# Varying a minibinder against a bacterial adenylyltransferase

Our target was a probable nicotinate-nucleotide adenylyltransferase from Desulfobacterales.

Here is its sequence: MCADYSGQPKRVGLFGGTFNPIHLGHLRAVQKAAEGFALDRVYLIPSAVPPHKALEGIAQAEDRLEMTRLAVSDDPGLRVSDVELKRSGPSYTIDTVHHFRSVLPGDTEFCFIIGLDAFLEIDLWKSYRELFERIPFIVMIRPGYGDKDSMPALLEKLGSLLKSRITEGYQYSASQHGYVHAENQPIYIFDANFMDISSTKIRKQIKEGRSIRSLVPENVEYFIKTKGLFL

And here is the starting design, a 76-residue minibinder: SRTLAELLREDRRLLRRKARLRRQLRESSSGRRRRELRRQIRKAENDGMSTRYQINGLRSELSRITGIPPADIRAQ

The site spanned a helix, several strands and nearby loops of the target. It offered nonpolar surface at Phe37, Cys111, Tyr188 and Phe190, charges at Arg11 and Glu109, and a polar stretch from Ser175 to His177. The binder faced it mainly with its second helix.

All structures and effects here came from computation rather than experiment. Each round put one mutation into the best binder so far, which we will call the template.

## Round 1

We began with glycine 57 to leucine, in the second helix, where glycine made no lasting target contact. This variant was a stronger predicted binder and became the template. Leucine settled against the target's His177, probably covering surface that glycine, having no side chain, could not reach.

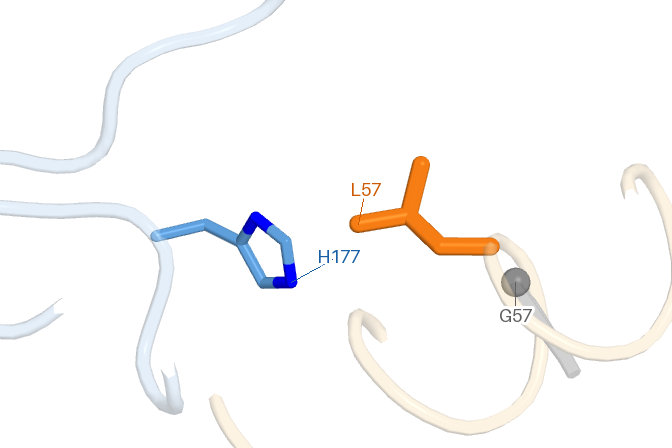
Glycine 57 (gray) to leucine (orange), with the target's His177 in blue. Only one of the repeated predictions is pictured each time, with dashes for its possible hydrogen bonds; only those that persist from model to model count as bonds in the text.

## Round 2

Next came arginine 22 to isoleucine, in the first helix. Arginine rested on the target's Asp107 and formed a salt bridge with its Glu109. The computed effect on binding was roughly neutral, so the template stayed. Isoleucine only grazed Asp107, suggesting that the bridge was dispensable or offset by new contacts elsewhere.

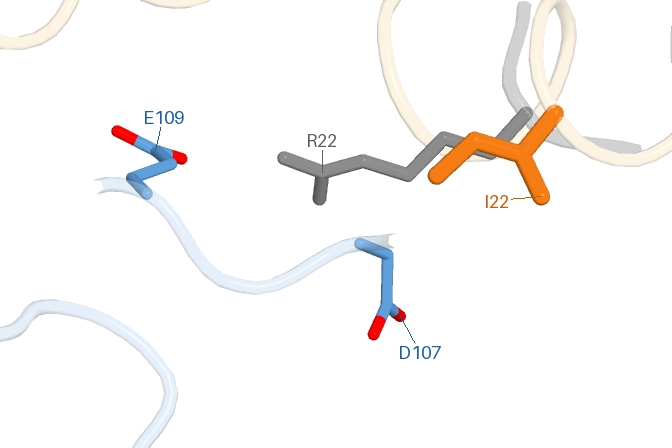
Arginine 22 to isoleucine, with the target's Asp107 and Glu109.

## Round 3

Leucine 15 to glutamate changed a first-helix residue with no stable target contact. Predicted affinity improved, and the mutation was kept. Glutamate formed a salt bridge with the target's Arg11, while the binder's Met49 reached target Pro136 and Ile138, and binder Ser50 hydrogen-bonded to target Gln176. The contacts alone could not tell us which change mattered.

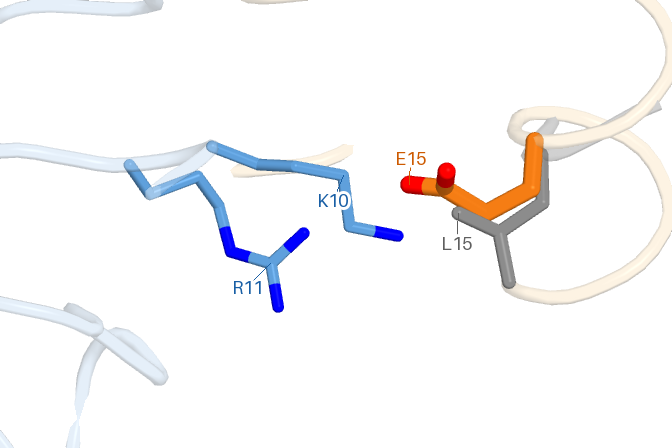
Leucine 15 to glutamate, with the target's Lys10 and Arg11.

## Round 4

Consider asparagine 46 to leucine, in the second helix. Asparagine hydrogen-bonded to the target's Gln185, lay against Pro186 and made a backbone hydrogen bond to Tyr188. It seemed that leucine left predicted affinity far lower. No reliable bound arrangement emerged, so the cause remained unclear.

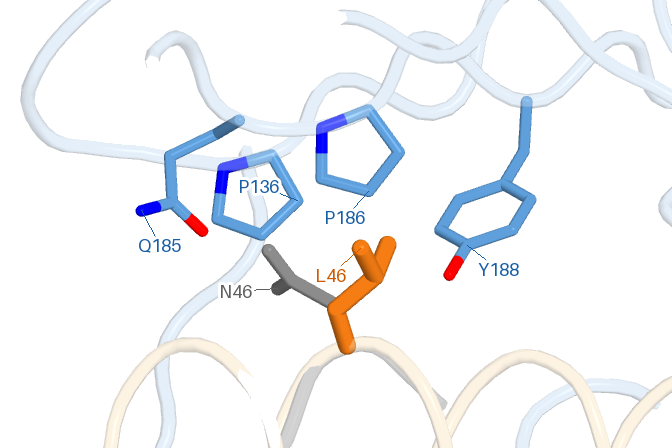
Asparagine 46 to leucine, with the target's Gln185, Pro186 and Tyr188.

## Round 5

Glutamine 54 to tyrosine replaced a second-helix residue that just brushed the target's Ser175 and Gln176. This variant was a weaker predicted binder than the template. Tyrosine met target Ser175 and His177 and hydrogen-bonded to the Ala174 backbone, but the binder's Met49, Ser50 and Tyr53 lost some packing. Accommodating the ring may have shifted the helix.

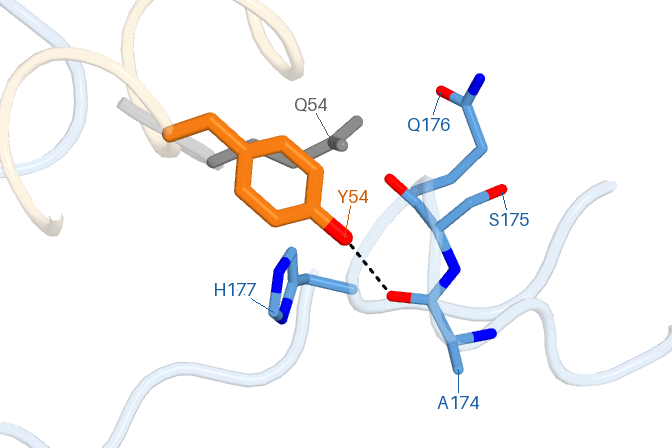
Glutamine 54 to tyrosine, with the target's Ala174, Ser175 and His177.

## Round 6

Then came glutamate 45 to tyrosine. This second-helix glutamate lay against the target's Glu109, like charge beside like. The modelled effect on binding was strongly negative. Tyrosine touched target Glu109 and Pro136 and hydrogen-bonded to the Phe110 backbone. Those gains did not explain the loss, though the ring may have been too bulky.

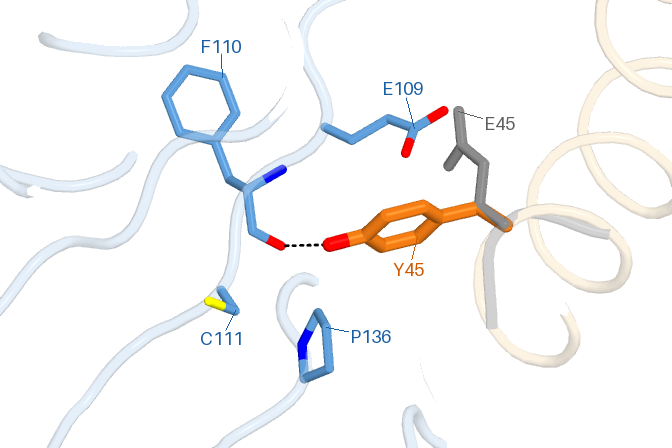
Glutamate 45 to tyrosine, with the target's Glu109, Phe110 and Pro136.

## Round 7

Tyrosine 53 to valine changed a second-helix residue nestled among the target's Phe37, His177, Tyr188 and Phe190 and hydrogen-bonded to its Ile189 backbone. Predicted affinity worsened sharply. Valine retained only Phe37 and His177, and neighbouring binder residues lost packing too. It was probably too short to fill this aromatic patch.

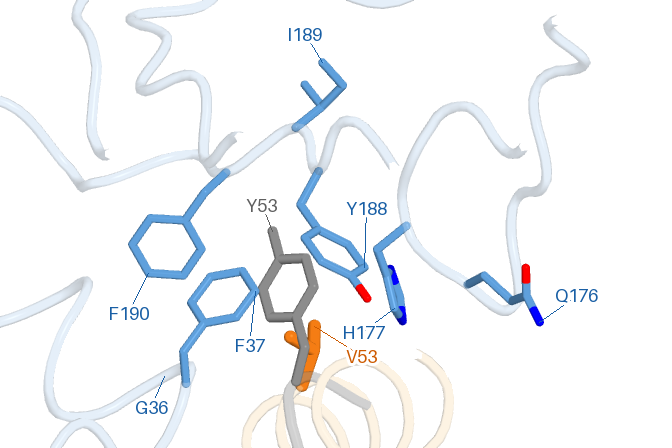
Tyrosine 53 to valine, with the target's Phe37, His177, Tyr188 and Phe190.

## Round 8

Asparagine 46 to tryptophan returned us to the residue touching the target's Gln185, Pro186 and Tyr188. This appeared to leave computed affinity far lower. The binder could not be placed with confidence, so crowding by the large ring was only a guess.

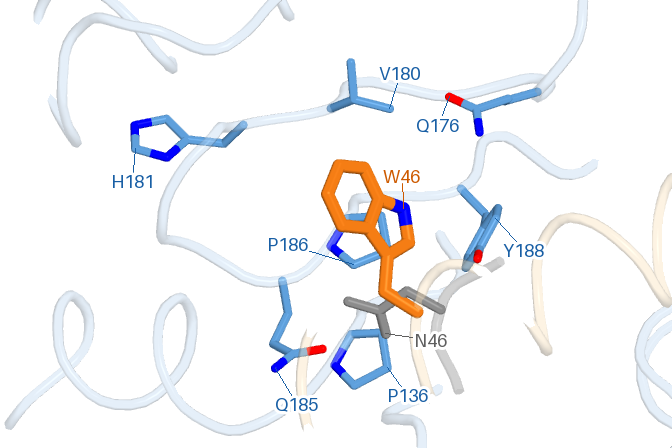
Asparagine 46 to tryptophan, with the target's Gln185, Pro186 and Tyr188.

## Round 9

Leucine 57 to glutamine altered the side chain resting on the target's His177. The variant was a weaker predicted binder. Glutamine scarcely reached His177, and the binder's Tyr53 came away from target Tyr188. A nonpolar side chain presumably lay better against the histidine ring.

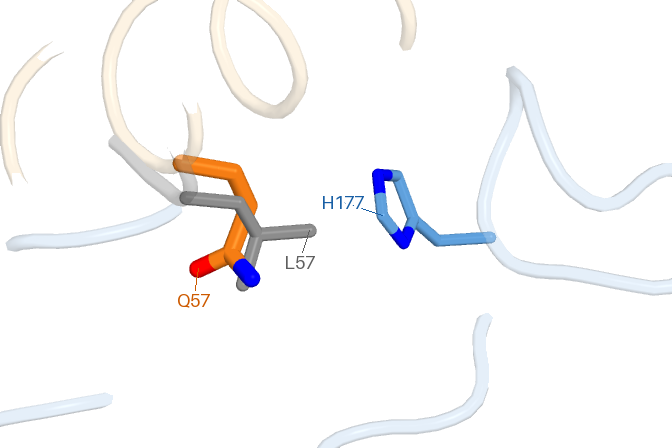
Leucine 57 to glutamine, with the target's His177.

## Round 10

Now take tyrosine 53 to methionine, at the residue that met the target's aromatic patch and Ile189 backbone. The predicted effect on binding was negative. Methionine kept target Phe37, His177 and Tyr188 but lost Phe190 and the hydrogen bond. Its longer reach may explain why it cost less than valine.

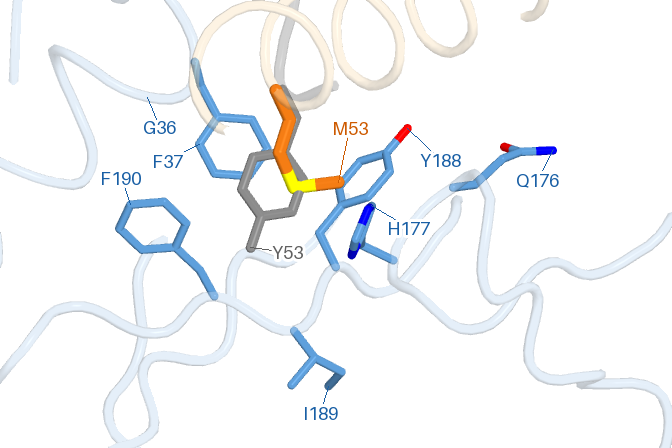
Tyrosine 53 to methionine, with the target's Phe37, His177, Tyr188 and Phe190.

## Round 11

Glutamine 54 to isoleucine revisited the light contact with the target's Ser175 and Gln176. Modelled affinity worsened greatly. Isoleucine only skimmed Ser175, while the binder's Met49, Arg52 and Tyr53 lost contacts with target Pro136, Glu109 and Tyr188, respectively. A branched, nonpolar residue perhaps sat poorly beside this polar loop.

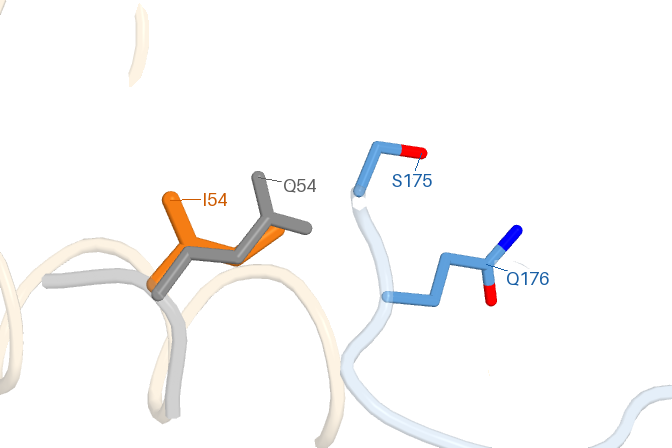
Glutamine 54 to isoleucine, with the target's Ser175 and Gln176.

## Round 12

Methionine 49 to lysine changed a second-helix residue surrounded by the target's Phe37, Cys111, Pro136, Ile138 and Tyr188. It seemed to leave predicted affinity much lower, with no dependable model of the complex. The likely reason was the cost of taking a charge out of water and into a nonpolar pocket.

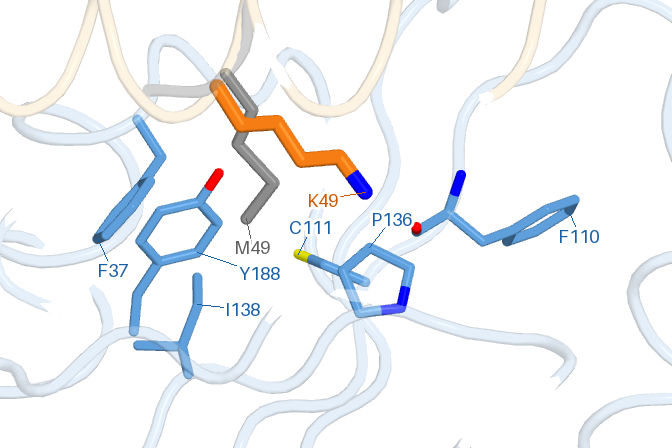
Methionine 49 to lysine, laid onto the template's pose, with the target's Phe37, Cys111, Pro136, Ile138 and Tyr188.

## Round 13

Asparagine 56 to tyrosine replaced a second-helix residue lying against the target's Gly36. This variant was a stronger predicted binder and became the template. Tyrosine kept Gly36 and extended to target Lys32, Glu35 and Phe190. Glycine leaves a helix surface open, which probably gave the flat ring room to settle.

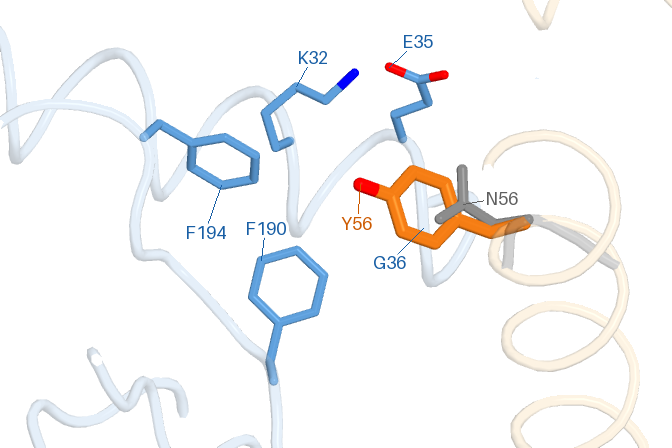
Asparagine 56 to tyrosine, with the target's Lys32, Glu35, Gly36 and Phe190.

## Round 14

Glutamate 45 to asparagine removed the negative charge lying against the target's Glu109. The computed effect on binding was about neutral, and the template stood. Asparagine still touched Glu109, so the repulsion had apparently cost little. Set beside tyrosine, this suggested that size mattered more than charge.

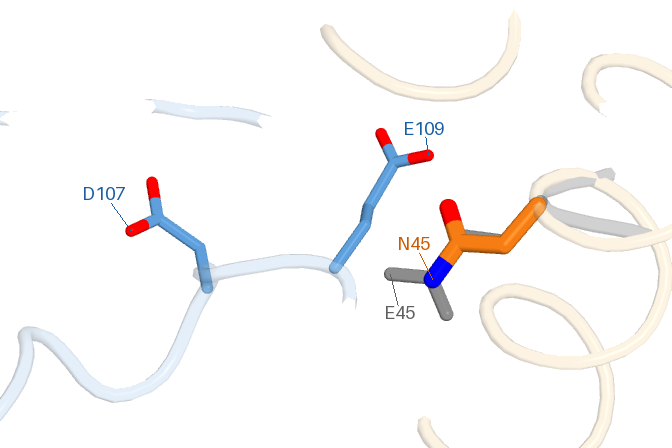
Glutamate 45 to asparagine, with the target's Asp107 and Glu109.

## Round 15

Next was asparagine 46 to isoleucine. In this template, asparagine hydrogen-bonded to the target's Gln185 and touched its Pro186. Predicted affinity was roughly maintained, and asparagine stayed. Isoleucine kept only Pro186, but the binder's Arg42 gained hydrogen bonds to the backbones of target Glu133 and Glu183, possibly compensating. Why leucine had fared so differently was unclear, although the template had since changed.

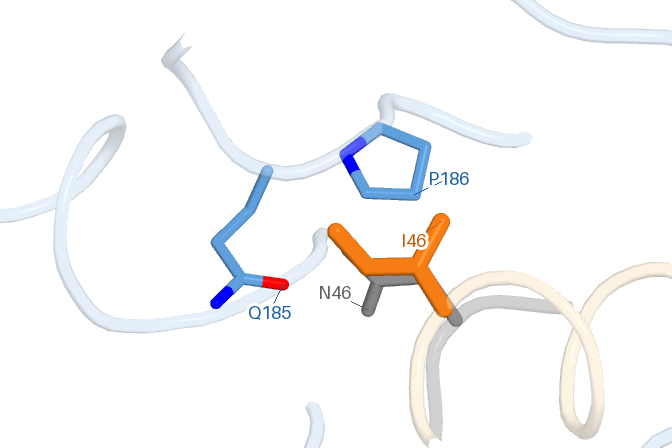
Asparagine 46 to isoleucine, with the target's Gln185 and Pro186.

## Round 16

Glutamine 54 to lysine put a charge where glutamine brushed the target's Ser175 and Gln176. That seemed to leave expected affinity about where it was, and the template was unchanged. Lysine made the same faint contacts, suggesting that a flexible, polar side chain sufficed.

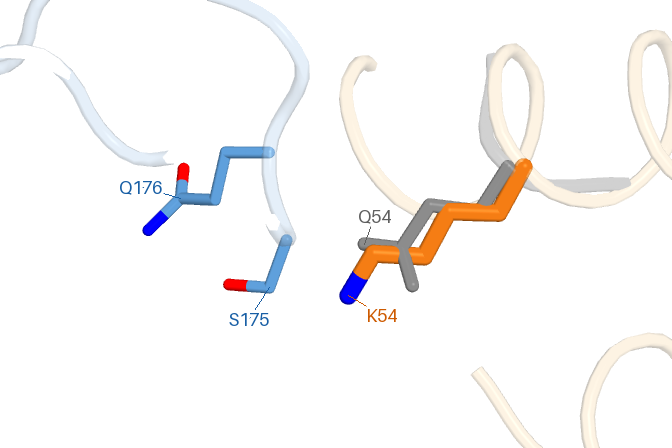
Glutamine 54 to lysine, with the target's Ser175 and Gln176.

## Round 17

Glutamate 15 to phenylalanine replaced the salt-bridge partner of the target's Arg11. The variant was predicted to bind about equally well, and glutamate stayed. Phenylalanine made no persistent target contact, so the bridge looked optional, and glutamate's earlier advantage over leucine remained unexplained.

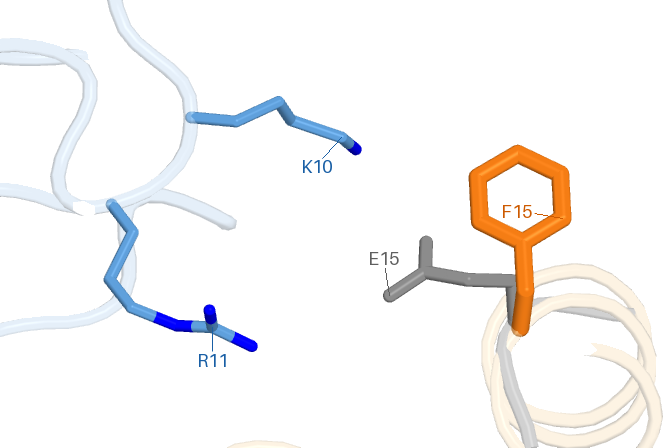
Glutamate 15 to phenylalanine, with the target's Lys10 and Arg11.

## The design and its lessons

The best design carried glycine 57 to leucine, leucine 15 to glutamate and asparagine 56 to tyrosine. It was predicted to bind far better than the start, with a confidently modelled interface.

Here is its sequence: SRTLAELLREDRRLERRKARLRRQLRESSSGRRRRELRRQIRKAENDGMSTRYQIYLLRSELSRITGIPPADIRAQ

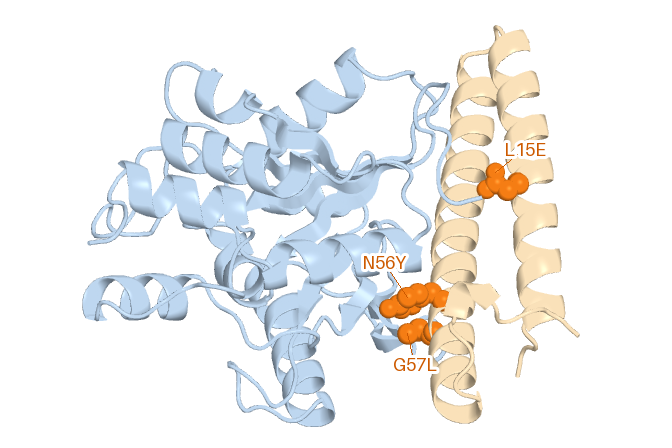
The final complex, with the target pale blue, the binder pale orange and side chains differing from the start as orange spheres.

So what did this target want? The predictions favored a largely nonpolar face on the binder's second helix: Met49 in the pocket, Tyr53 filling the aromatic patch and bonding to the backbone, Tyr56 over the target's Gly36, and Leu57 against the target's His177.

Around that face, they favored flexible, polar glutamine or lysine at binder position 54, modestly sized glutamate or asparagine at 45, and asparagine at 46, where isoleucine was also tolerated. The first helix was more forgiving, accepting glutamate or phenylalanine at 15 and arginine or isoleucine at 22.

They argued against lysine at 49, giving up the tyrosine at 53, glycine or glutamine at 57, tyrosine or isoleucine at 54, a bulky ring at 45, and leucine or tryptophan at 46.